Scientist: The target is the iron-sulfur cluster assembly protein CyaY from Albidiferax ferrireducens: MNDLEFMDRAENLLKAVETSCDRINDQTLADIDSQRVGSMVTLVFSNKSQIVINLQKPLHEIWLAAKSGGYHYKFDNKQWLDTKGQGEFFANLSRCASEQAGCPLVLNS

The starting antibody Fv, numbered sequentially along each chain, is: VH: QVQLVQSGAEVKKPGASVKVSCKAFGYIPTSAKFHWVRQAPGQGLEWVGWIRLSNGKTKYAQKFQGRVTMTRDTSISTAYMELSRLRSDDTAVYYCARFFVSDGSKPKDVWGQGTMVTVSS VL: DIQMTQSPSSVSASVGDRVTIACRASQDIQGLVNWYQQRPGKAPQLLIYATSYLASGVPSRFSGSGSGTDFTLTINSLQPEDFATYYCQQHYSFPLTFGGGTKLEIK

In silico complex, binder last:
């Protein structure tokens, strides 16, 4: 995967995160602030805890920093998978967001 | 701490309109929805709708569609609910609320004190 | 709209009793049910969220259970301050809908 393809796929991932937050805010009791600065999205929860999602262009990785820890993802031609084999990006993001929001949430592509 | 303070009691005649305010104090996320719930005397709770303070987006229960208008003034962190063409069965306490406000690891709600609206001839 | 049918409409009980309140949804709501306590003249307060989890500051004598369409609030060892009306509420979809309420009276 070249840099242009990485940046395009990573941008689609960040947009999907933002869209998922909008849907959650419209359809559930949760209120999640999503804030975009360049290639970084920050989710802010009602308890002021955060999830930060950013790009690591030299590595072609997506990095997720949540209260539970830091996670790194690479694209495998279908989806973004944890570099240590700990699952798919949106499944892990949903788990982290649910913990920090205090209710079950689903973010997806 | 988040607090919601509502406008005072109102007495109205059938056919009039009422506008209730809800001023928020404390931390308010930009995504925050302010919900309106009413309770007729001796009756249960009925959801009216919500407004998002930051952008004015609304969702109303179908029962109130066409009679309710929710607005906000972000400069004073205030949400409003206006109900038109009032009937005697609109007599109720009207609450504003924020649901699922996290308090550390556990959620809680924040409710305003309620605004009694009495509709009588 | 999702209908929430709550029973009983009232209960009279003594301090120390165990009280159970039932709520039935008109469809599967995937456990997205809250329980509220409302004291006379006050706004409702969240007791239970997501079927069984205690909200902030709620004593452990309160518990919730259920699945699918059938949900229960239980108060163990009833206390004088538990005199109130209790409501279930689904938040699976808007509009939010509440049960009709259960008035708990202490003998």
């Amino acid at each position: 995967m070249n840099d242009l393809e990485f940046m395009d796929r990573a941008e689609n991932l960040l947009k999907a995160v933002e869209t998922s937050c909008d849907r959650i805010n419209d359809q559930t009791l949760a209120d999640i602030d999503s804030q975009r600065v360049g290639s970084m999205v920050t989710l802010v929860f009602s308890n002021k805890s955060q999830i930060v999602i950013n790009l690591q262009k030299p590595l072609h990785e997506i990095w997720l920093a949540a209260k539970s820890g830091g996670y790194h993802y690479k694209f495998d031609n279908k989806q973004w998978l944890d570099t240590k084999g700990q699952g798919e990006f949106f499944a892990n993001l949903s788990r982290c967001a649910s913990e920090q929001a205090g209710c079950p949430l689903v973010l997806n592509s | 701490q988040v607090q919601l303070v509502q406008s005072g009691a109102e007495v109205k005649k059938p056919g009039a309109s009422v506008k209730v305010s809800c001023k928020a104090f404390g931390y308010i996320p930009t995504s925050a929805k302010f919900h309106w719930v009413r309770q007729a005397p001796g009756q249960g709770l009925e959801w009216v709708g919500w407004i998002r303070l930051s952008n004015g987006k609304t969702k109303y229960a179908q029962k109130f569609q066409g009679r309710v208008t929710m607005t906000r003034d972000t400069s004073i962190s205030t949400a409003y609910m206006e109900l038109s063409r009032l009937r005697s069965d609109d007599t109720a306490v009207y609450y504003c609320a924020r649901f699922f406000v996290s308090d550390g690891s556990k959620p809680k709600d924040v409710w305003g004190q309620g605004t009694m609206v009495t509709v009588s001839s | 709209d999702i209908q929430m049918t709550q029973s009983p409409s009232s209960v009279s009980a003594s301090v120390g009793d165990r009280v159970t309140i039932a709520c039935r949804a008109s469809q599967d709501i995937q456990g997205l049910v809250n329980w509220y306590q409302q004291r006379p003249g006050k706004a409702p307060q969240l007791l239970i969220y997501a079927t069984s989890y205690l909200a902030s500051g709620v004593p452990s004598r309160f518990s919730g259970s259920g699945s699918g369409t059938d949900f229960t609030l239980t108060i163990n060892s009833l206390q004088p301050e538990d005199f109130a009306t209790y409501y279930c509420q689904q938040h699976y979809s808007f509009p939010l809908t509440f049960g009709g309420g259960t008035k708990l009276e202490i003998k």

Colleague: All the structures and effects here are computed predictions, untested by experiment.

Scientist: Would you keep the light N34M mutant or drop it?

Colleague: Either way; predicted binding doesn't shift. Methionine rests against target L29, which asparagine only grazed, while hydrogen bonds are both gained and lost elsewhere. The parent sequence stays.

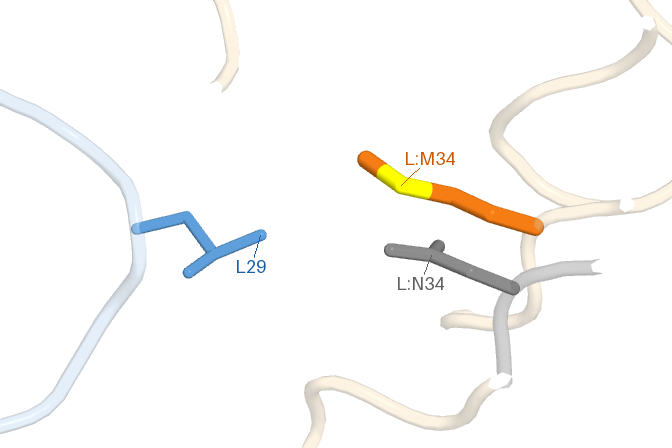
Light N34M beside target L29, with the old side chain gray, the new one orange and the target blue. Here and below, any dashes link polar atoms that lie close in one sampled model; the text follows the consensus of the predictions, so the two can differ.

Scientist: I'm thinking about heavy P29L. Worth it?

Colleague: Probably, yes. A gain in binding is predicted. In CDR-H1, proline hardly reached target D33, whereas leucine lies against target D31, D33, V44, F45 and S46. It plausibly fits this strand-and-loop surface better than the rigid proline ring. This becomes the parent sequence.

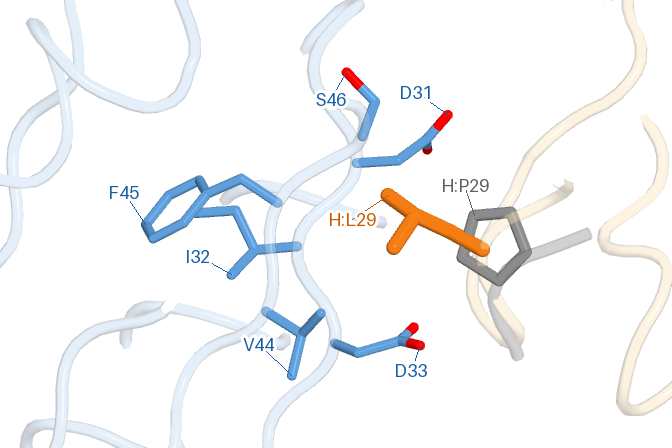
Heavy P29L with target D31 to D33 and V44 to S46.

Scientist: Is heavy L29N with heavy S102L better, worse or the same as the parent sequence?

Colleague: About the same, by prediction. Asparagine trades leucine's packing for hydrogen bonds to target D33 and the D31 backbone. Heavy L102 loses a hydrogen bond to target N47 but reaches A101. These exchanges may offset each other, and neither is kept.

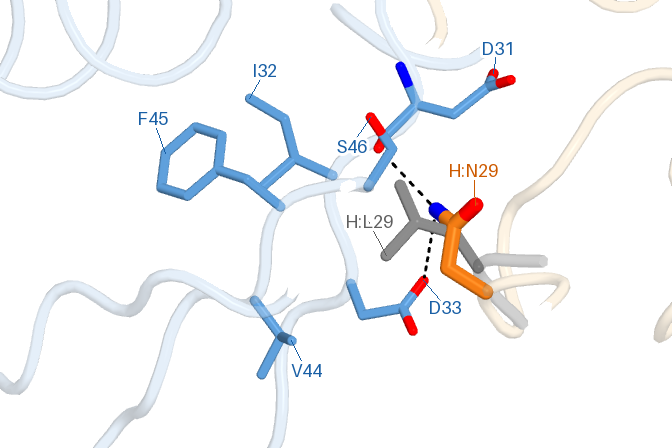
Heavy L29N among target D31, D33 and V44 to S46.

Scientist: Do heavy A32H, K33R and S102A with light H91Y help or hurt?

Colleague: They hurt predicted binding badly and are dropped. No reliable pose emerges, so the new contacts are unknown. Heavy K33 paired with target D31 and hydrogen-bonded to the backbones of N25, T28 and A30. Arginine may not fit that arrangement, but any of the mutations could be responsible.

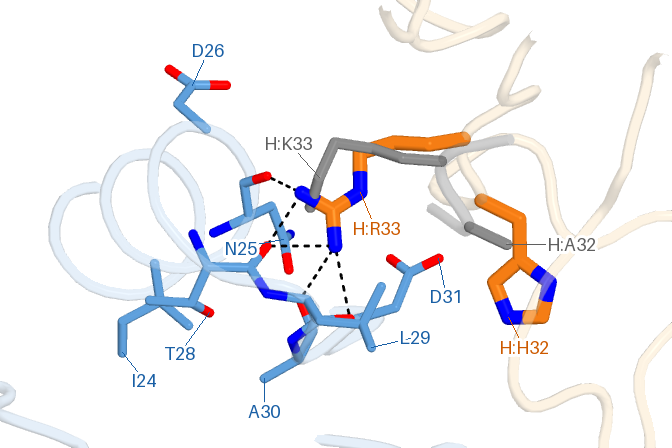
Heavy K33R and A32H with target I24 through D31.

Scientist: Imagine changing the parent sequence only by heavy T30R and F100I. How would affinity compare?

Colleague: Higher affinity is expected, so both carry forward. Arginine keeps the backbone hydrogen bond to target D33 but loses threonine's side-chain bond; its charge may suit this acidic patch. Isoleucine, in CDR-H3, meets target L29 and C103 as phenylalanine did, and light Y53 gains contact with target P104. Neither mutation can be credited alone.

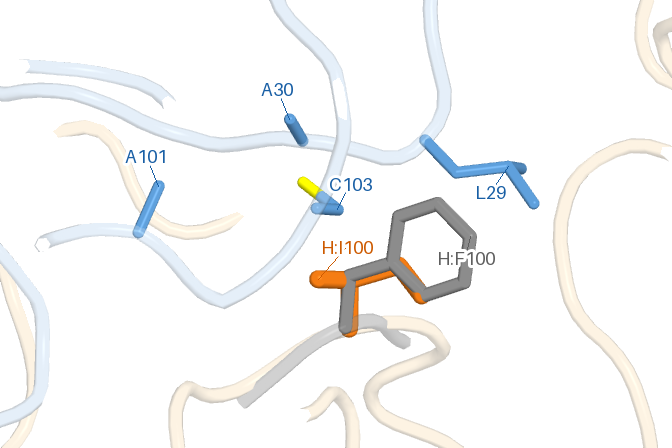
Heavy F100I near target L29 and C103.

Scientist: Is binding better after heavy S102I and S105N with light L32M and Y53S, or not?

Colleague: Not better; it's modelled as roughly unchanged, and none is kept. Heavy I102 loses serine's side-chain bond to target S46, while heavy N105 gains one to target K67. Light S53 gives up contact with target P104, and light position 32 has no stable contact either way.

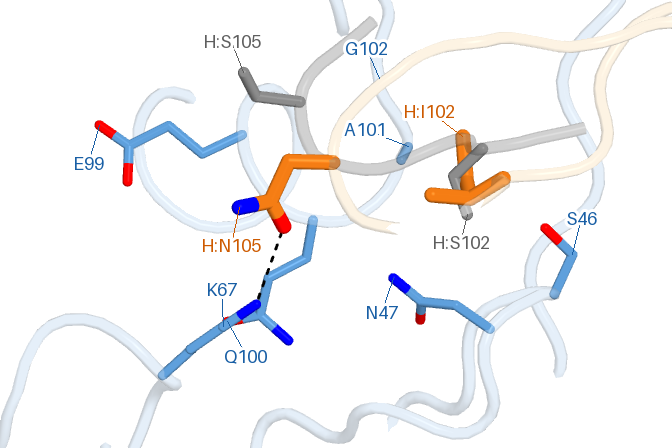
Heavy S102I and S105N with target S46, N47, K67 and A101.

Scientist: Would you keep or drop heavy S102G with S105N?

Colleague: Either way; computed binding hardly moves, so the parent sequence stands. Glycine surrenders the hydrogen bonds to target S46 and packing against N47, while asparagine settles against target E99. Those serine contacts may be replaceable.

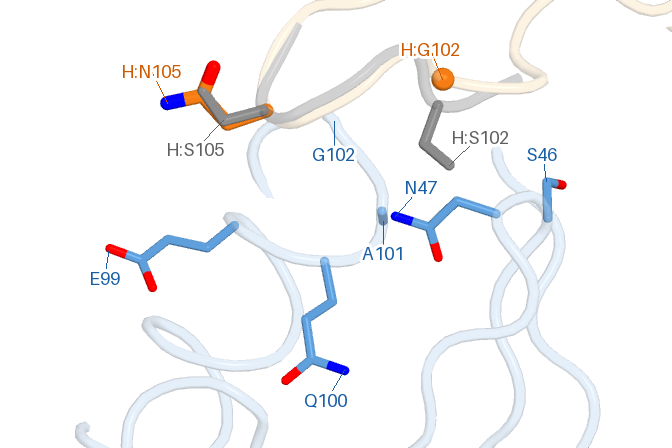
Heavy S102G and S105N near target S46, N47, E99 and A101.

Scientist: What about heavy F99V, G104S and S105N with light G31S? Worth it?

Colleague: Probably, yes. Binding is predicted to improve, making this the parent sequence. Heavy N105 hydrogen-bonds to target N47, and the smaller heavy V99 largely releases target L29. Heavy S104 and light S31 make no lasting contact. Heavy I100 moves from target L29 and C103 to S46, and heavy V101 takes over the backbone bond to target S46 from heavy S102. The gain may reflect CDR-H3 resettling as a whole, since earlier combinations containing S105N brought none.

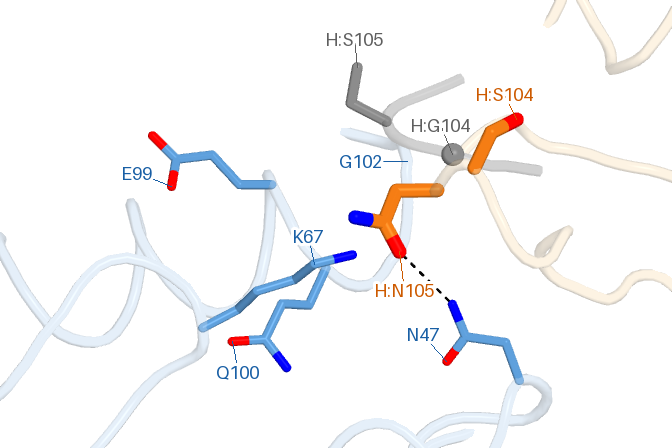
Heavy S105N and G104S with target N47, K67, E99 and G102.

Scientist: Is heavy N105Q with light F94Y better, worse or the same?

Colleague: Much worse in the predictions, so both are dropped. Glutamine loses the hydrogen bond to target N47, perhaps because its amide sits farther out. Tyrosine shifts from target Q27 to D26 and bonds to its backbone. Heavy Y27 and I100 also leave target S46. The blame can't be divided between the mutations.

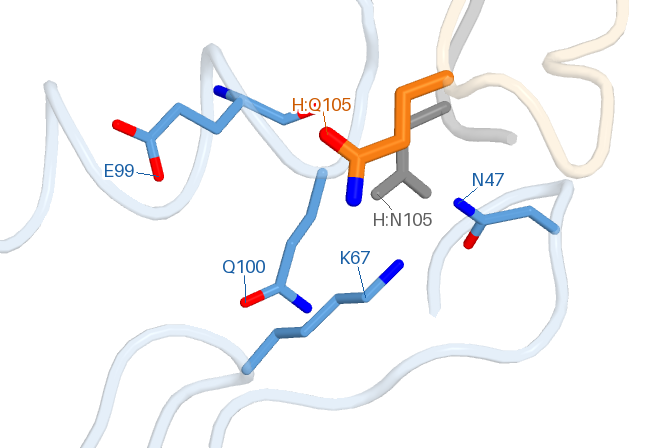
Heavy N105Q among target N47, K67, E99 and Q100.

Scientist: Do heavy L29P and R30K help or hurt?

Colleague: They hurt modelled binding and aren't kept. Restoring proline removes leucine's broad packing, while lysine preserves the backbone bond to target D33. Given the earlier P29L result, proline is the likelier cause.

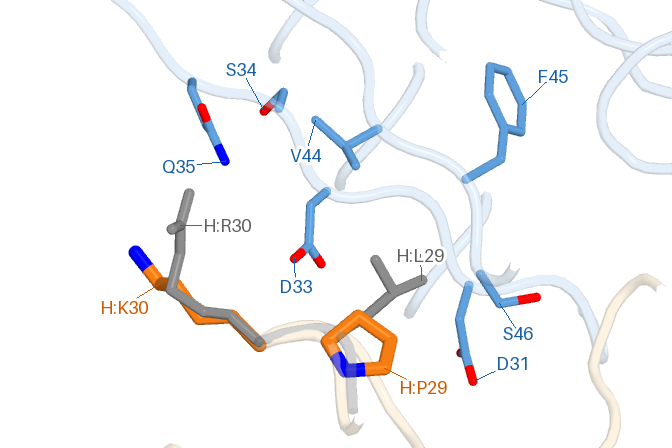
Heavy L29P and R30K with target D31, D33 and V44 to S46.

Scientist: Suppose the only mutation is heavy I100G. How would affinity compare?

Colleague: Lower affinity is predicted, so isoleucine stays. Glycine has no side chain to press against target S46, and heavy V101 loses its backbone bond there. A new salt bridge between heavy D103 and target K48 doesn't compensate. Isoleucine may both cover this surface and steady the loop.

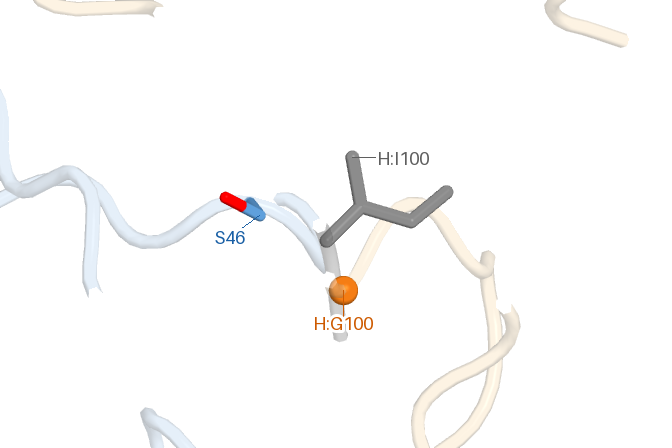
Heavy I100G beside target S46.

Scientist: Is binding better after heavy L29H, or not?

Colleague: No, it's predicted to be far worse, and leucine stays. Histidine still nestles into the patch and adds hydrogen bonds to the backbones of target D31, V44 and F45. However, heavy R30 and S31 lose their backbone bonds to target D33, even though R30 gains a salt bridge there. The bulkier ring probably pushes CDR-H1 out of alignment, costing more than the new bonds supply.

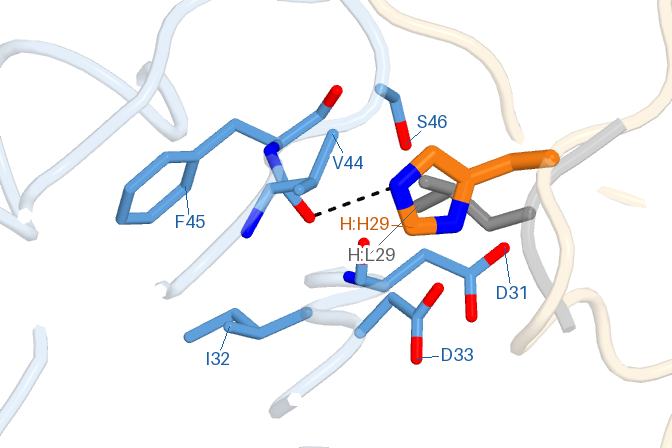
Heavy L29H with target D31 to D33 and V44 to S46.

Scientist: Would you keep heavy S54G and S102I with light Y53S and Y92K, or drop them?

Colleague: Drop them; computed binding suffers. Light S53 loses tyrosine's packing across target G102, C103 and P104. Heavy position 54 still lacks stable contact, heavy I102 retains the backbone bond to target N47, and light K92 only brushes target Q27. Losing the ring may matter, although Y53S appeared in a neutral combination earlier, when the tyrosine covered less of the target.

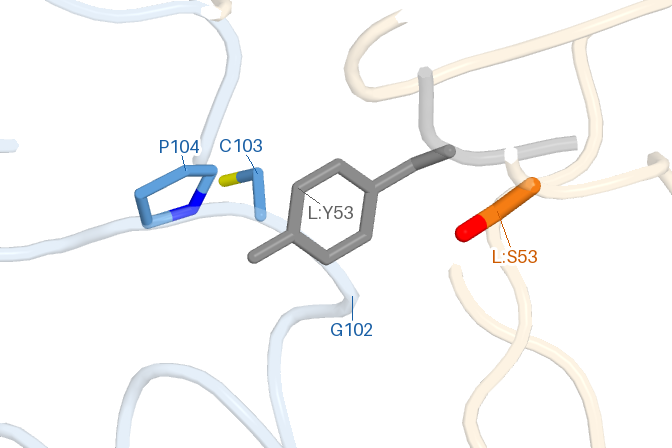
Light Y53S beside target G102, C103 and P104.

Scientist: I'm considering heavy Y27L, L29N and S102T with light A50F. Worth it?

Colleague: Probably not; binding is predicted to fall sharply, so none carries forward. Heavy Y27 lay against target S46 and K48, heavy L29 covered the adjoining patch, heavy S102 bonded to target N47, and light A50 met target P104. The mutant's pose is too uncertain for contacts to explain the fall.

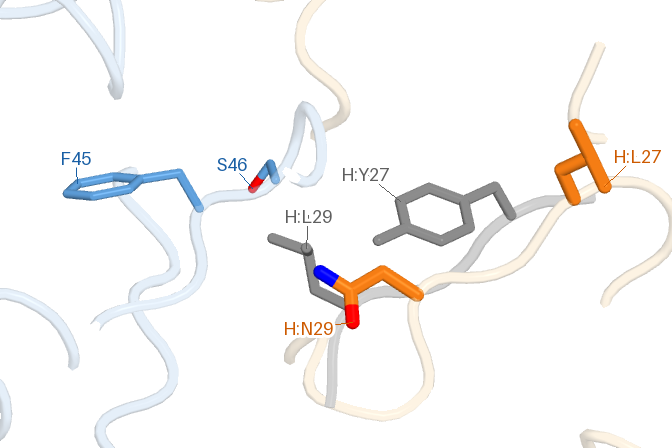
Heavy L29N and Y27L near target F45 and S46, with the old binder overlaid on the new pose.

Scientist: Which design comes out best overall?

Colleague: The one carrying heavy P29L, T30R, F99V, F100I, G104S and S105N with light G31S, predicted to bind far better than the start: VH: QVQLVQSGAEVKKPGASVKVSCKAFGYILRSAKFHWVRQAPGQGLEWVGWIRLSNGKTKYAQKFQGRVTMTRDTSISTAYMELSRLRSDDTAVYYCARVIVSDSNKPKDVWGQGTMVTVSS VL: DIQMTQSPSSVSASVGDRVTIACRASQDIQSLVNWYQQRPGKAPQLLIYATSYLASGVPSRFSGSGSGTDFTLTINSLQPEDFATYYCQQHYSFPLTFGGGTKLEIK

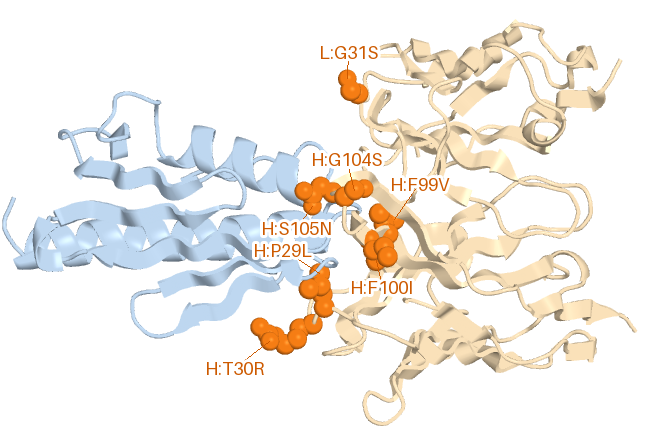
The whole final complex, with the target pale blue, the binder pale orange and side chains changed from the start as orange spheres.

Scientist: So what does this target want from a binder?

Colleague: The predictions favor leucine at heavy 29, with the neighboring heavy R30 and S31 backbones bonded to target D33. They also favor CDR-H3 lying along target S46 and N47, with isoleucine at heavy 100 and, less certainly, asparagine at heavy 105. Heavy 102 appears more tolerant.

In the best model, positive side chains meet the acidic loop region: heavy K33 pairs with target D31, and heavy R52 and K57 with target D26. Rings and hydrophobic side chains supply further packing, with light Y49, H91 and L96 around target L29, and light Y53 over target G102 to P104.

The predictions argue against proline or histidine at heavy 29 and glycine at heavy 100. Heavy K33R and N105Q are suspect only from combinations. Extra hydrogen bonds or salt bridges look unhelpful when they come at the expense of the loops' existing backbone bonds.